The target is a Bet v I/Major latex protein domain-containing protein from Capsicum.

Target sequence: MRGMKGEILLNMPAEKAWEMYRDNDIISKINPQMLAKAEYVQGDGEPGSLRCFHLGPALSNYVKQSIEKIEKVEEGRLVTYQVIDGDLRKMYNPYIVTFSFIPVQGNSNQCVAEWKAEYEPIAPAIPTPEKARDAALSFLKSFG

Starting antibody Fv, numbered sequentially along each chain: VH: EVKLLESGPGLVAPSESLSITCTISGFGISYVAFSWIRQPPGKGLEWLGVIWKDGSGAFNSLFKSRLSITRDNSKSQVFLEMDSLQTDDTAMYYCAKVRRKVGMKYWGQGTSVTVSS VL: EIVMTQSPKFMSTSIGDRVNITCKATQNVGNGVTWYQQKPGQSPQALIFLASKLFTGVPARFTGSGSGTDFTLTINNVKSEDLADYFCLQVNTTVMTFGSGTKLEIK

In silico complex, binder last:
Amino acid sequence: MRGMKGEILLNMPAEKAWEMYRDNDIISKINPQMLAKAEYVQGDGEPGSLRCFHLGPALSNYVKQSIEKIEKVEEGRLVTYQVIDGDLRKMYNPYIVTFSFIPVQGNSNQCVAEWKAEYEPIAPAIPTPEKARDAALSFLKSFG
Amino acid sequence: EVKLLESGPGLVAPSESLSITCTISGFGISYVAFSWIRQPPGKGLEWLGVIWKDGSGAFNSLFKSRLSITRDNSKSQVFLEMDSLQTDDTAMYYCAKVRRKVGMKYWGQGTSVTVSS
Amino acid sequence: EIVMTQSPKFMSTSIGDRVNITCKATQNVGNGVTWYQQKPGQSPQALIFLASKLFTGVPARFTGSGSGTDFTLTINNVKSEDLADYFCLQVNTTVMTFGSGTKLEIK
């Protein structure tokens, strides 16, 4: 199992970033060029729920959609999901992502947003998921 | 772990005021909305009001004139105050986390309030 | 404010039956209805949101339907643990409104 991670500083409290990330209506409106729609096709966002991300025009030549099973939620801190269908599943199996929002010590108006992936390419020619990391970080930057 | 816990006086005399505290643990509340709900013994659920992240609220019109909901984000607490209690205000009082388009999924266990002389 | 009229107020049924509980709103609430189950001595537990979507962990024998003003909670293949009170809640407006409740008893 291989790993990759990235992080970005956000100029907002971790609590705010968390509430924005967990609200499918909010994240569907932040940057439609990258993420056109997020929705739960089953469940309400707790572990066992299925979420569909429909990627926007900026990313659709790479990934059009991703079906994600929510595996773990630590309220206000992190969510872990496994991609179970969609274009990323055609390249990586497993493909497990964790988003985390970490308060900055001494500055309650900032947080670190972290993207982490655990993955196995389905074939040797499949590149590491740097493009997915860069897309995720660019999207997180759109939070403000 | 997400937890909401109501704490109230238990017994209140008629015409006096009620104050209940909802203490939240497991997450920060600065960007979260909360509702208060009550249930008289053997009866249905009555929604009392909501407090939004900015401290503004909306209230059930039947209770609006004697009801106040406030919050202290630094203490992770939400407060219900109700004036001029009568015996028919006897109920279990609940706080709950509010989600847009969903309502209330996470409820406290409730605190019982009896209004009696 | 929107009134939610719930029926029946009381229902007695047998294990294995199908049960329908209805809520009617005085105004159009879109799909903004959430259904709750409350077992004796417990806090309410959420079953259905957006009229028809199951909360995580809720058995598939619970289903919800309707839009606008008429909403139905259906319990398929009733089990003994379904003995409870059931409530609808409209969440389409800032002031939320519960239905009056339905007591379900198992014969």

All structures and effects on binding described here are computational predictions, not measurements.

Would the binder hold the target more firmly with VH F27H, Y31G and R100S? In CDR-H1, Phe27 rests against target Glu75, and Tyr31 covers target Pro13 and the helix residues Glu15, Lys16 and Glu19. Arg100 in CDR-H3 has no stable contact.

No, the predicted hold is far weaker, and the starting design remains the parent. The variant cannot be placed on the target with confidence. Losing the broad tyrosine ring is a plausible cause, although the three mutations cannot be judged separately.

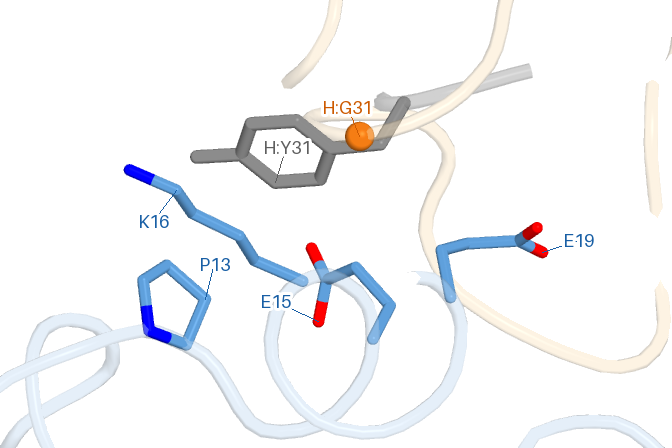
VH Y31G beside target Pro13, Glu15, Lys16 and Glu19, with the old side chain gray, the new residue orange and the target's residues blue. These views use one predicted model apiece and draw its polar contacts as dashes; the discussion ignores those that don't recur across predictions.

Can a variant with VH Y106N, VL L54A and VL T56D out-bind the parent? Tyr106 in CDR-H3 hydrogen-bonds to target Glu46. In CDR-L2, Leu54 grazes target Gly43 and Asp44, while Thr56 hydrogen-bonds to target Asp44 and Ser49 and lies against Glu46.

No, it is predicted to fall far short, and no reliable binding pose emerges. An aspartate at VL 56 would bring negative charge to an already acidic target loop, so repulsion may add to the cost of disturbing the hydrogen bonds.

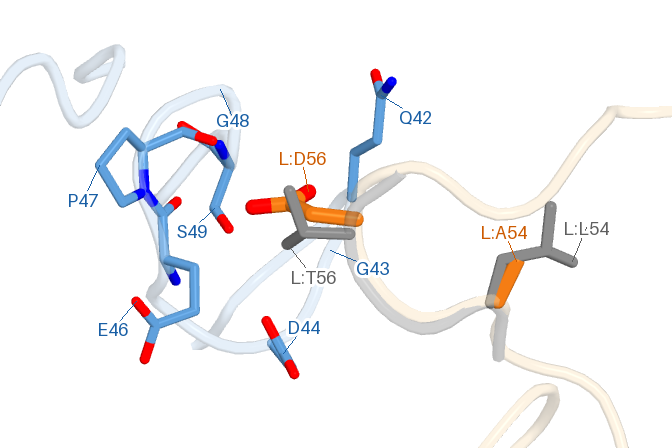
VL T56D and L54A, laid onto the parent's pose, near target Gly43, Asp44, Glu46 and Ser49.

Is VH F27E harmful or helpful? On its own, it replaces the CDR-H1 ring that rests against Glu75 in a target loop.

Very harmful, according to the prediction, which leaves the binder's position uncertain. A ring can pack against the nonpolar stem of a glutamate side chain, whereas a second glutamate probably loses that packing and repels its neighbor.

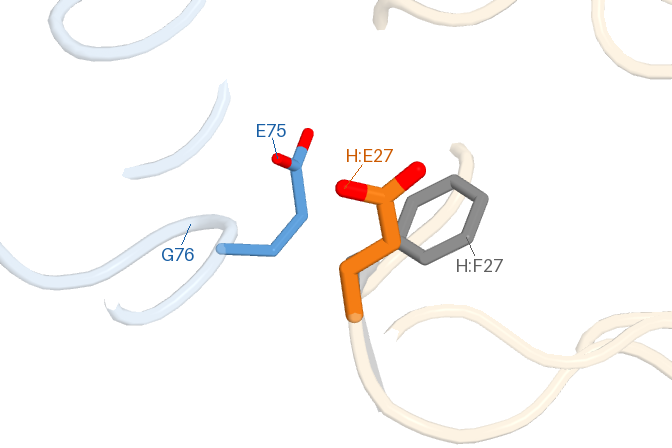
VH F27E, laid onto the parent's pose, near target Glu75 and Gly76.

Would you keep or drop a variant with VH S30A, R100P and V102F? Ser30 in CDR-H1 hydrogen-bonds to target Glu15, while Arg100 and Val102 in CDR-H3 make no lasting contact.

Keep it; predicted binding improves, and it becomes the parent. VH Phe102 now packs against target Asp44, and VH Pro100 still has no steady partner. VH Ala30 only brushes target Glu15, and VH Tyr31 loses its contact with target Pro13. The added aromatic surface, or a loop stiffened by proline, may outweigh the lost hydrogen bonds, but no single mutation can take the credit.

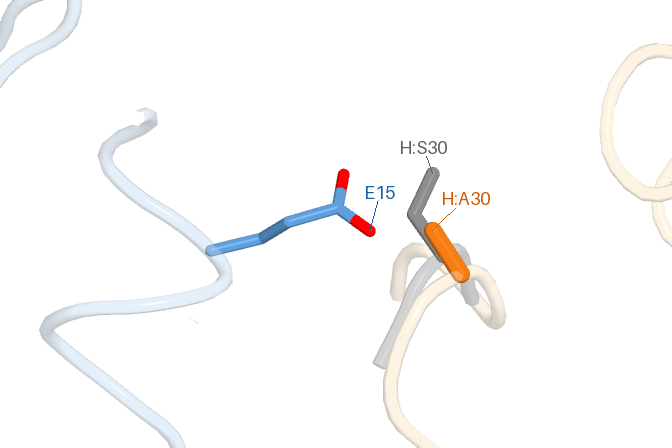
VH S30A beside target Glu15.

How do VH K97R, VL L54Q and VL F55I together change affinity? Lys97 in CDR-H3 forms a salt bridge with target Glu75. In CDR-L2, Leu54 skims target Gly43 and Asp44, and Phe55 presses against that same aspartate.

They are predicted to lower it sharply, with no convincing pose for the complex. Arginine keeps the charge and isoleucine stays hydrophobic, so side-chain shape may matter at these sites, though the glutamine could also contribute.

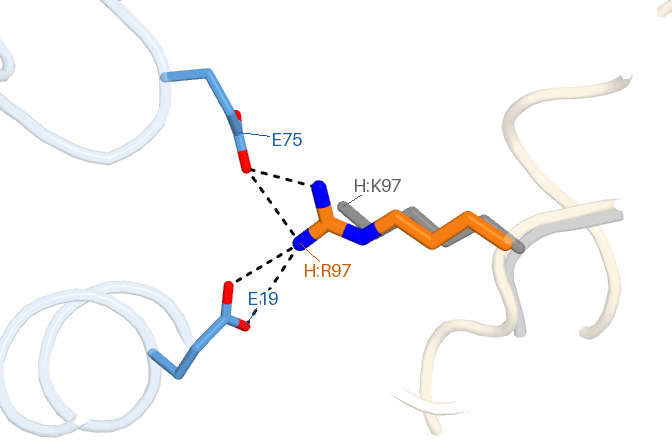
VH K97R near target Glu19 and Glu75.

Would VL G32K give the binder a firmer grip? This CDR-L1 glycine has no consistent contact with the target.

No, the modelled grip is weaker. The lysine finds no steady partner either, so contacts do not explain the loss. Adding positive charge is apparently not enough, even against an acidic site.

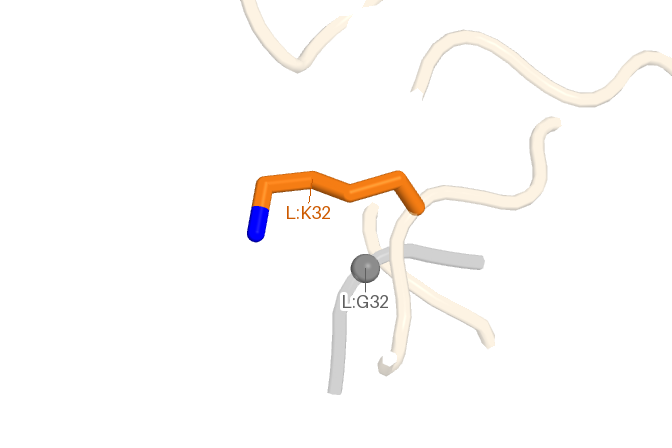
VL G32K, with no target residue close enough to be drawn.

Can the VL V91I variant out-bind the parent? Val91 sits in CDR-L3 and does not steadily touch the target.

Yes, the prediction says it can, and it becomes the parent, carrying the earlier VH S30A, R100P and V102F. VL Ile91 makes no stable target contact either, so the gain has no direct explanation at the interface. Its extra methylene might improve packing within the antibody and support the binding loops.

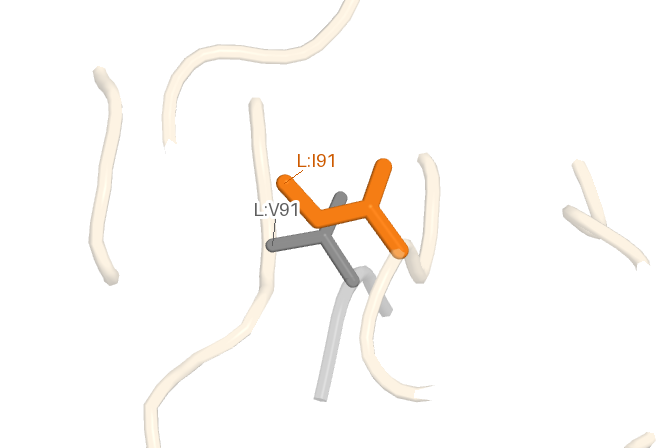
VL V91I, with no target residue near enough to appear.

Is VH R99S harmful or helpful? Arg99 in CDR-H3 donates a hydrogen bond to the backbone of target Asp44.

Severely harmful, by the computed result, and the binder no longer settles into a trustworthy pose. Serine can also donate a hydrogen bond, but it probably cannot reach as far, and it lacks the positive charge that suits this acidic loop.

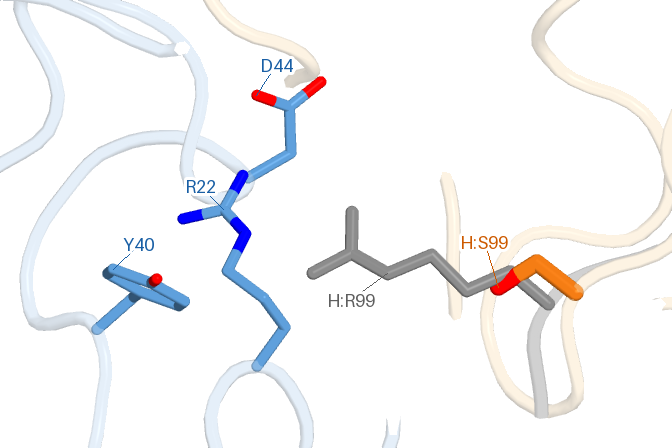
VH R99S near target Arg22, Tyr40 and Asp44.

Would you keep the VH Y31P variant or drop it? In the parent, this CDR-H1 tyrosine lies across Glu15, Lys16 and Glu19 of the target helix.

Drop it; predicted binding suffers badly. Of those partners, the proline retains only Glu15. Farther away, VH Val2 loses target Glu75, and both VH Tyr106 and VL Thr56 lose target Glu46. Proline covers less surface and constrains the backbone, which may shift how the whole antibody sits.

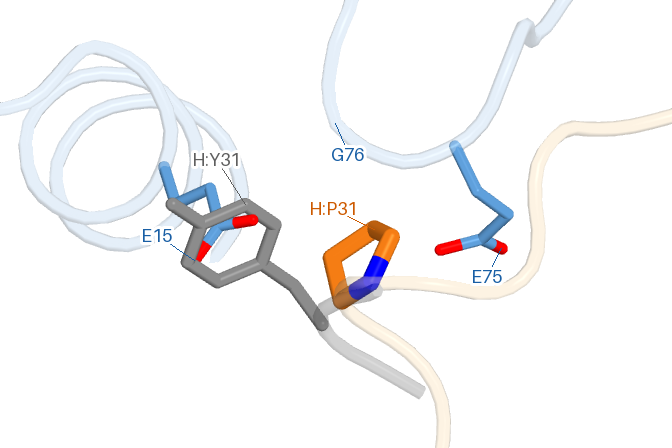
VH Y31P, with the parent laid onto the variant's pose, near target Glu15, Glu75 and Gly76.

How does VL F55W change affinity for the target? The mutation enlarges the CDR-L2 ring that presses against target Asp44.

Expected affinity drops steeply, and the binder's placement becomes unreliable. Being aromatic is evidently not sufficient here. The bulkier indole may not fit the space that phenylalanine occupies beside the target loop.

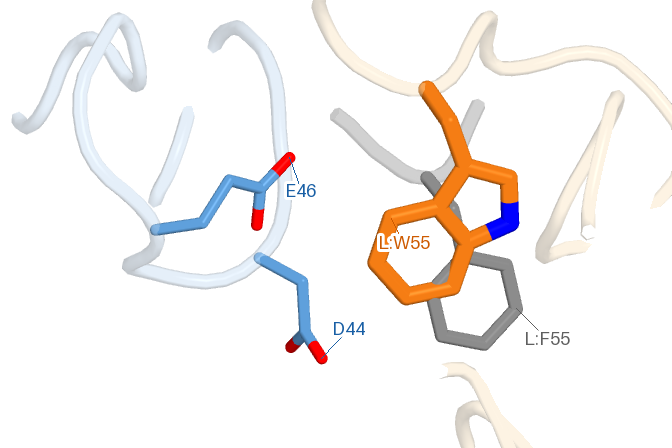
VL F55W beside target Asp44 and Glu46.

Would the binder hold on more firmly with VL F55T? This time the ring against target Asp44 gives way to a small polar side chain.

No, it is predicted to hold much less firmly. VL Thr55 only grazes target Gly43 and Asp44. VH Lys105 shifts its packing from target Asp44 to Glu46, the VL Thr56 backbone loses a hydrogen bond to target Asp44, and VH Tyr31 loses target Glu19. With both larger and smaller replacements faring poorly, phenylalanine seems to supply a fit that also keeps other contacts aligned.

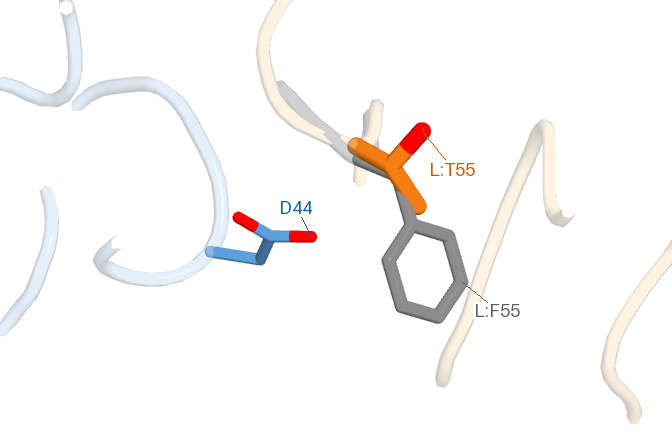
VL F55T beside target Asp44.

Can a variant combining VH I29L, VH R99L and VL F55Q out-bind the parent? Ile29 in CDR-H1 lightly touches target Glu15. VH Arg99 hydrogen-bonds to the backbone of target Asp44, and VL Phe55 leans on the same residue.

No, its computed binding falls far short, and no dependable pose is found. Leucine's side chain cannot make arginine's hydrogen bond, and glutamine offers no ring. Both losses fit the earlier single mutations at those positions, while the effect of VH I29L stays unknown.

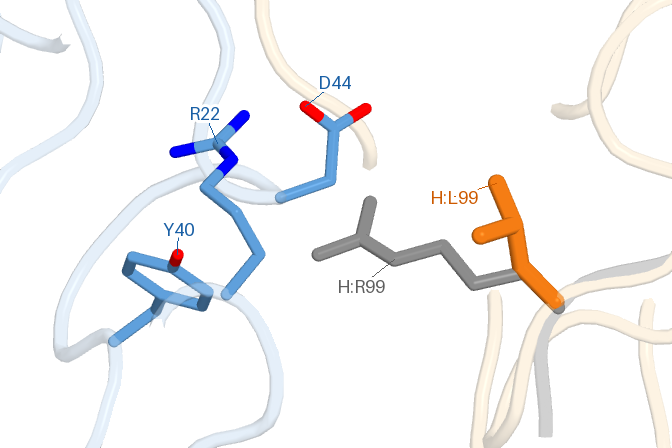
VH R99L, laid onto the parent's pose, near target Arg22, Tyr40 and Asp44.

Is VL F49E harmful or helpful? Phe49 belongs to the framework, just before CDR-L2, and lies against target Gly43 and Asp44.

Strongly harmful in the prediction, which cannot settle where the binder sits. The mutation probably removes a flat surface suited to the exposed backbone at target Gly43 and sets a repelling carboxylate next to Asp44.

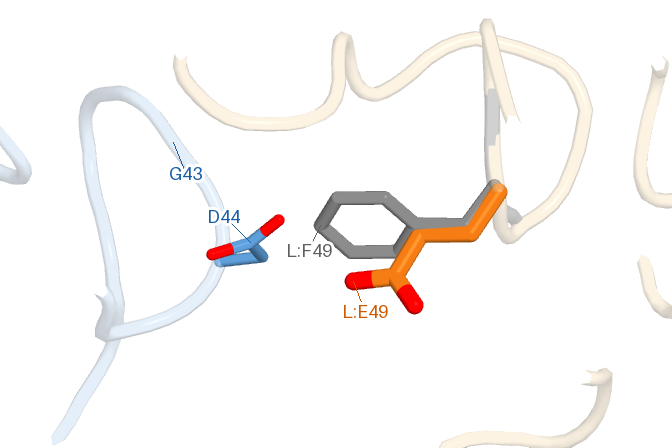
VL F49E, laid onto the parent's pose, near target Gly43 and Asp44.

Would you keep the VH G28S variant or drop it? Gly28 in CDR-H1 makes only glancing contact with target Glu15.

Drop it; modelled binding suffers. The serine both hydrogen-bonds to target Glu15 and packs against it, so the contacts do not account for the decline. Perhaps the loop prefers a backbone shape open to glycine, or the new bond does not repay the cost of displacing water.

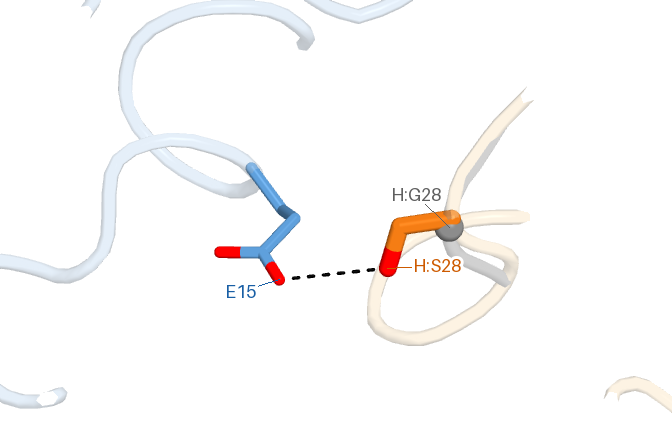
VH G28S beside target Glu15.

How do VH G26P, K97R and K105E change affinity? Gly26 in CDR-H1 just brushes target Glu75. In CDR-H3, Lys97 forms a salt bridge with target Glu75, and Lys105 both packs against target Asp44 and pairs with its charge.

They lower predicted affinity greatly, and the binder adopts a different pose. VH Arg97 now pairs with target Glu39, VH Glu105 scarcely reaches target Tyr40, and VH Pro26 has no stable contact. Reversing the charge beside target Asp44 is a plausible driver, though the other mutations may share the blame.

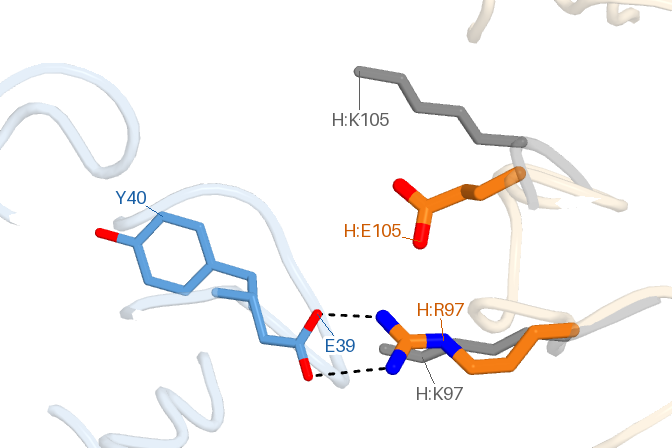
VH K97R and K105E, with the parent laid onto the variant's pose, near target Glu39 and Tyr40.

Would VH Y31Q, VL F55N and VL T56K make the binder hold more firmly? VH Tyr31 covers target Glu15, Lys16 and Glu19, and VL Phe55 rests on target Asp44. VL Thr56 hydrogen-bonds to target Asp44 and Ser49 while touching Glu46.

No, the computed hold is far weaker, with no clear docking position. Lysine might seem to suit the acidic loop, but it probably cannot reproduce threonine's short-range hydrogen bonds. Two aromatic rings disappear at the same time, so the cause cannot be narrowed to one mutation.

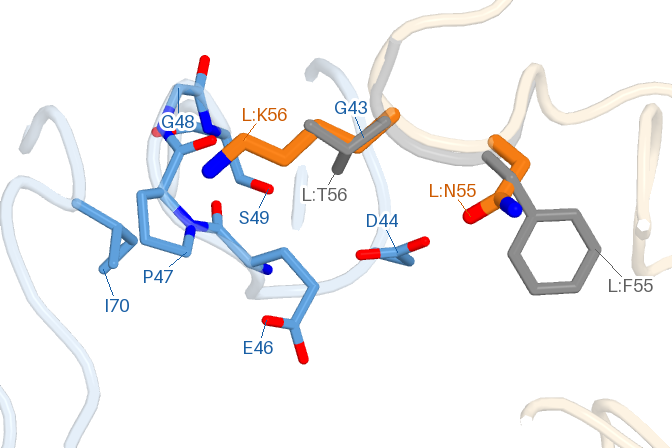
VL T56K and F55N, laid onto the parent's pose, near target Gly43, Asp44, Glu46 and Ser49.

The best design overall carries VH S30A, R100P and V102F together with VL V91I. It is predicted to bind far better than the starting design, with moderate confidence in the modelled interface.

Final sequence: VH: EVKLLESGPGLVAPSESLSITCTISGFGIAYVAFSWIRQPPGKGLEWLGVIWKDGSGAFNSLFKSRLSITRDNSKSQVFLEMDSLQTDDTAMYYCAKVRPKFGMKYWGQGTSVTVSS VL: EIVMTQSPKFMSTSIGDRVNITCKATQNVGNGVTWYQQKPGQSPQALIFLASKLFTGVPARFTGSGSGTDFTLTINNVKSEDLADYFCLQINTTVMTFGSGTKLEIK

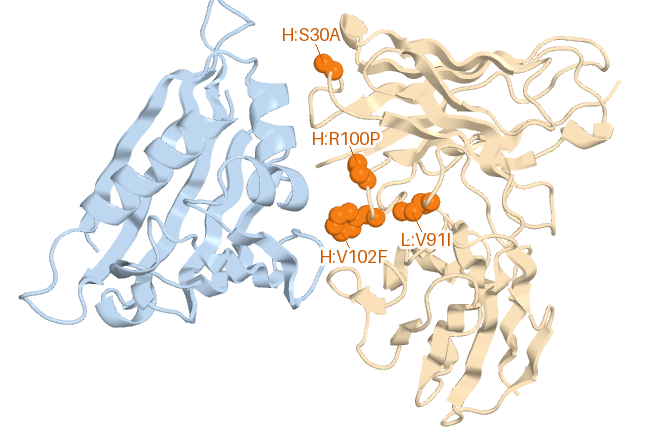
The final complex, with the target pale blue, the binder pale orange and the side chains that differ from the start shown as orange spheres.

The predictions favor a binder that surrounds the target's acidic loop from Gly43 to Glu46 with rings, hydrogen bonds and well-placed positive charges. Single mutations support phenylalanine at VL 49 and VL 55 and the long, charged arginine at VH 99. The modelled interface also uses VH Phe102 and Lys105 at target Asp44, VH Tyr106 at target Glu46, and the small hydrogen-bonding VL Thr56, although these positions were changed only in combinations.

Beyond that loop, the predictions favor aromatic side chains at VH 31, against the target helix, and at VH 27, against target Glu75. VH Lys97 and Lys101 add salt bridges to target Glu75 and Asp25, respectively. Away from direct contact, isoleucine is preferred to valine at VL 91, and VH Ala30 and Pro100 are favored as a set with Phe102.

The changes to avoid, on these predictions, are acidic side chains facing target Asp44 or Glu75, loss of the packing rings, a larger or smaller residue at VL 55, and serine or lysine in place of the glycines at VH 28 and VL 32, respectively. An extra hydrogen bond or positive charge does not by itself improve predicted binding, and the fit of the side chain appears to matter as much as its chemistry.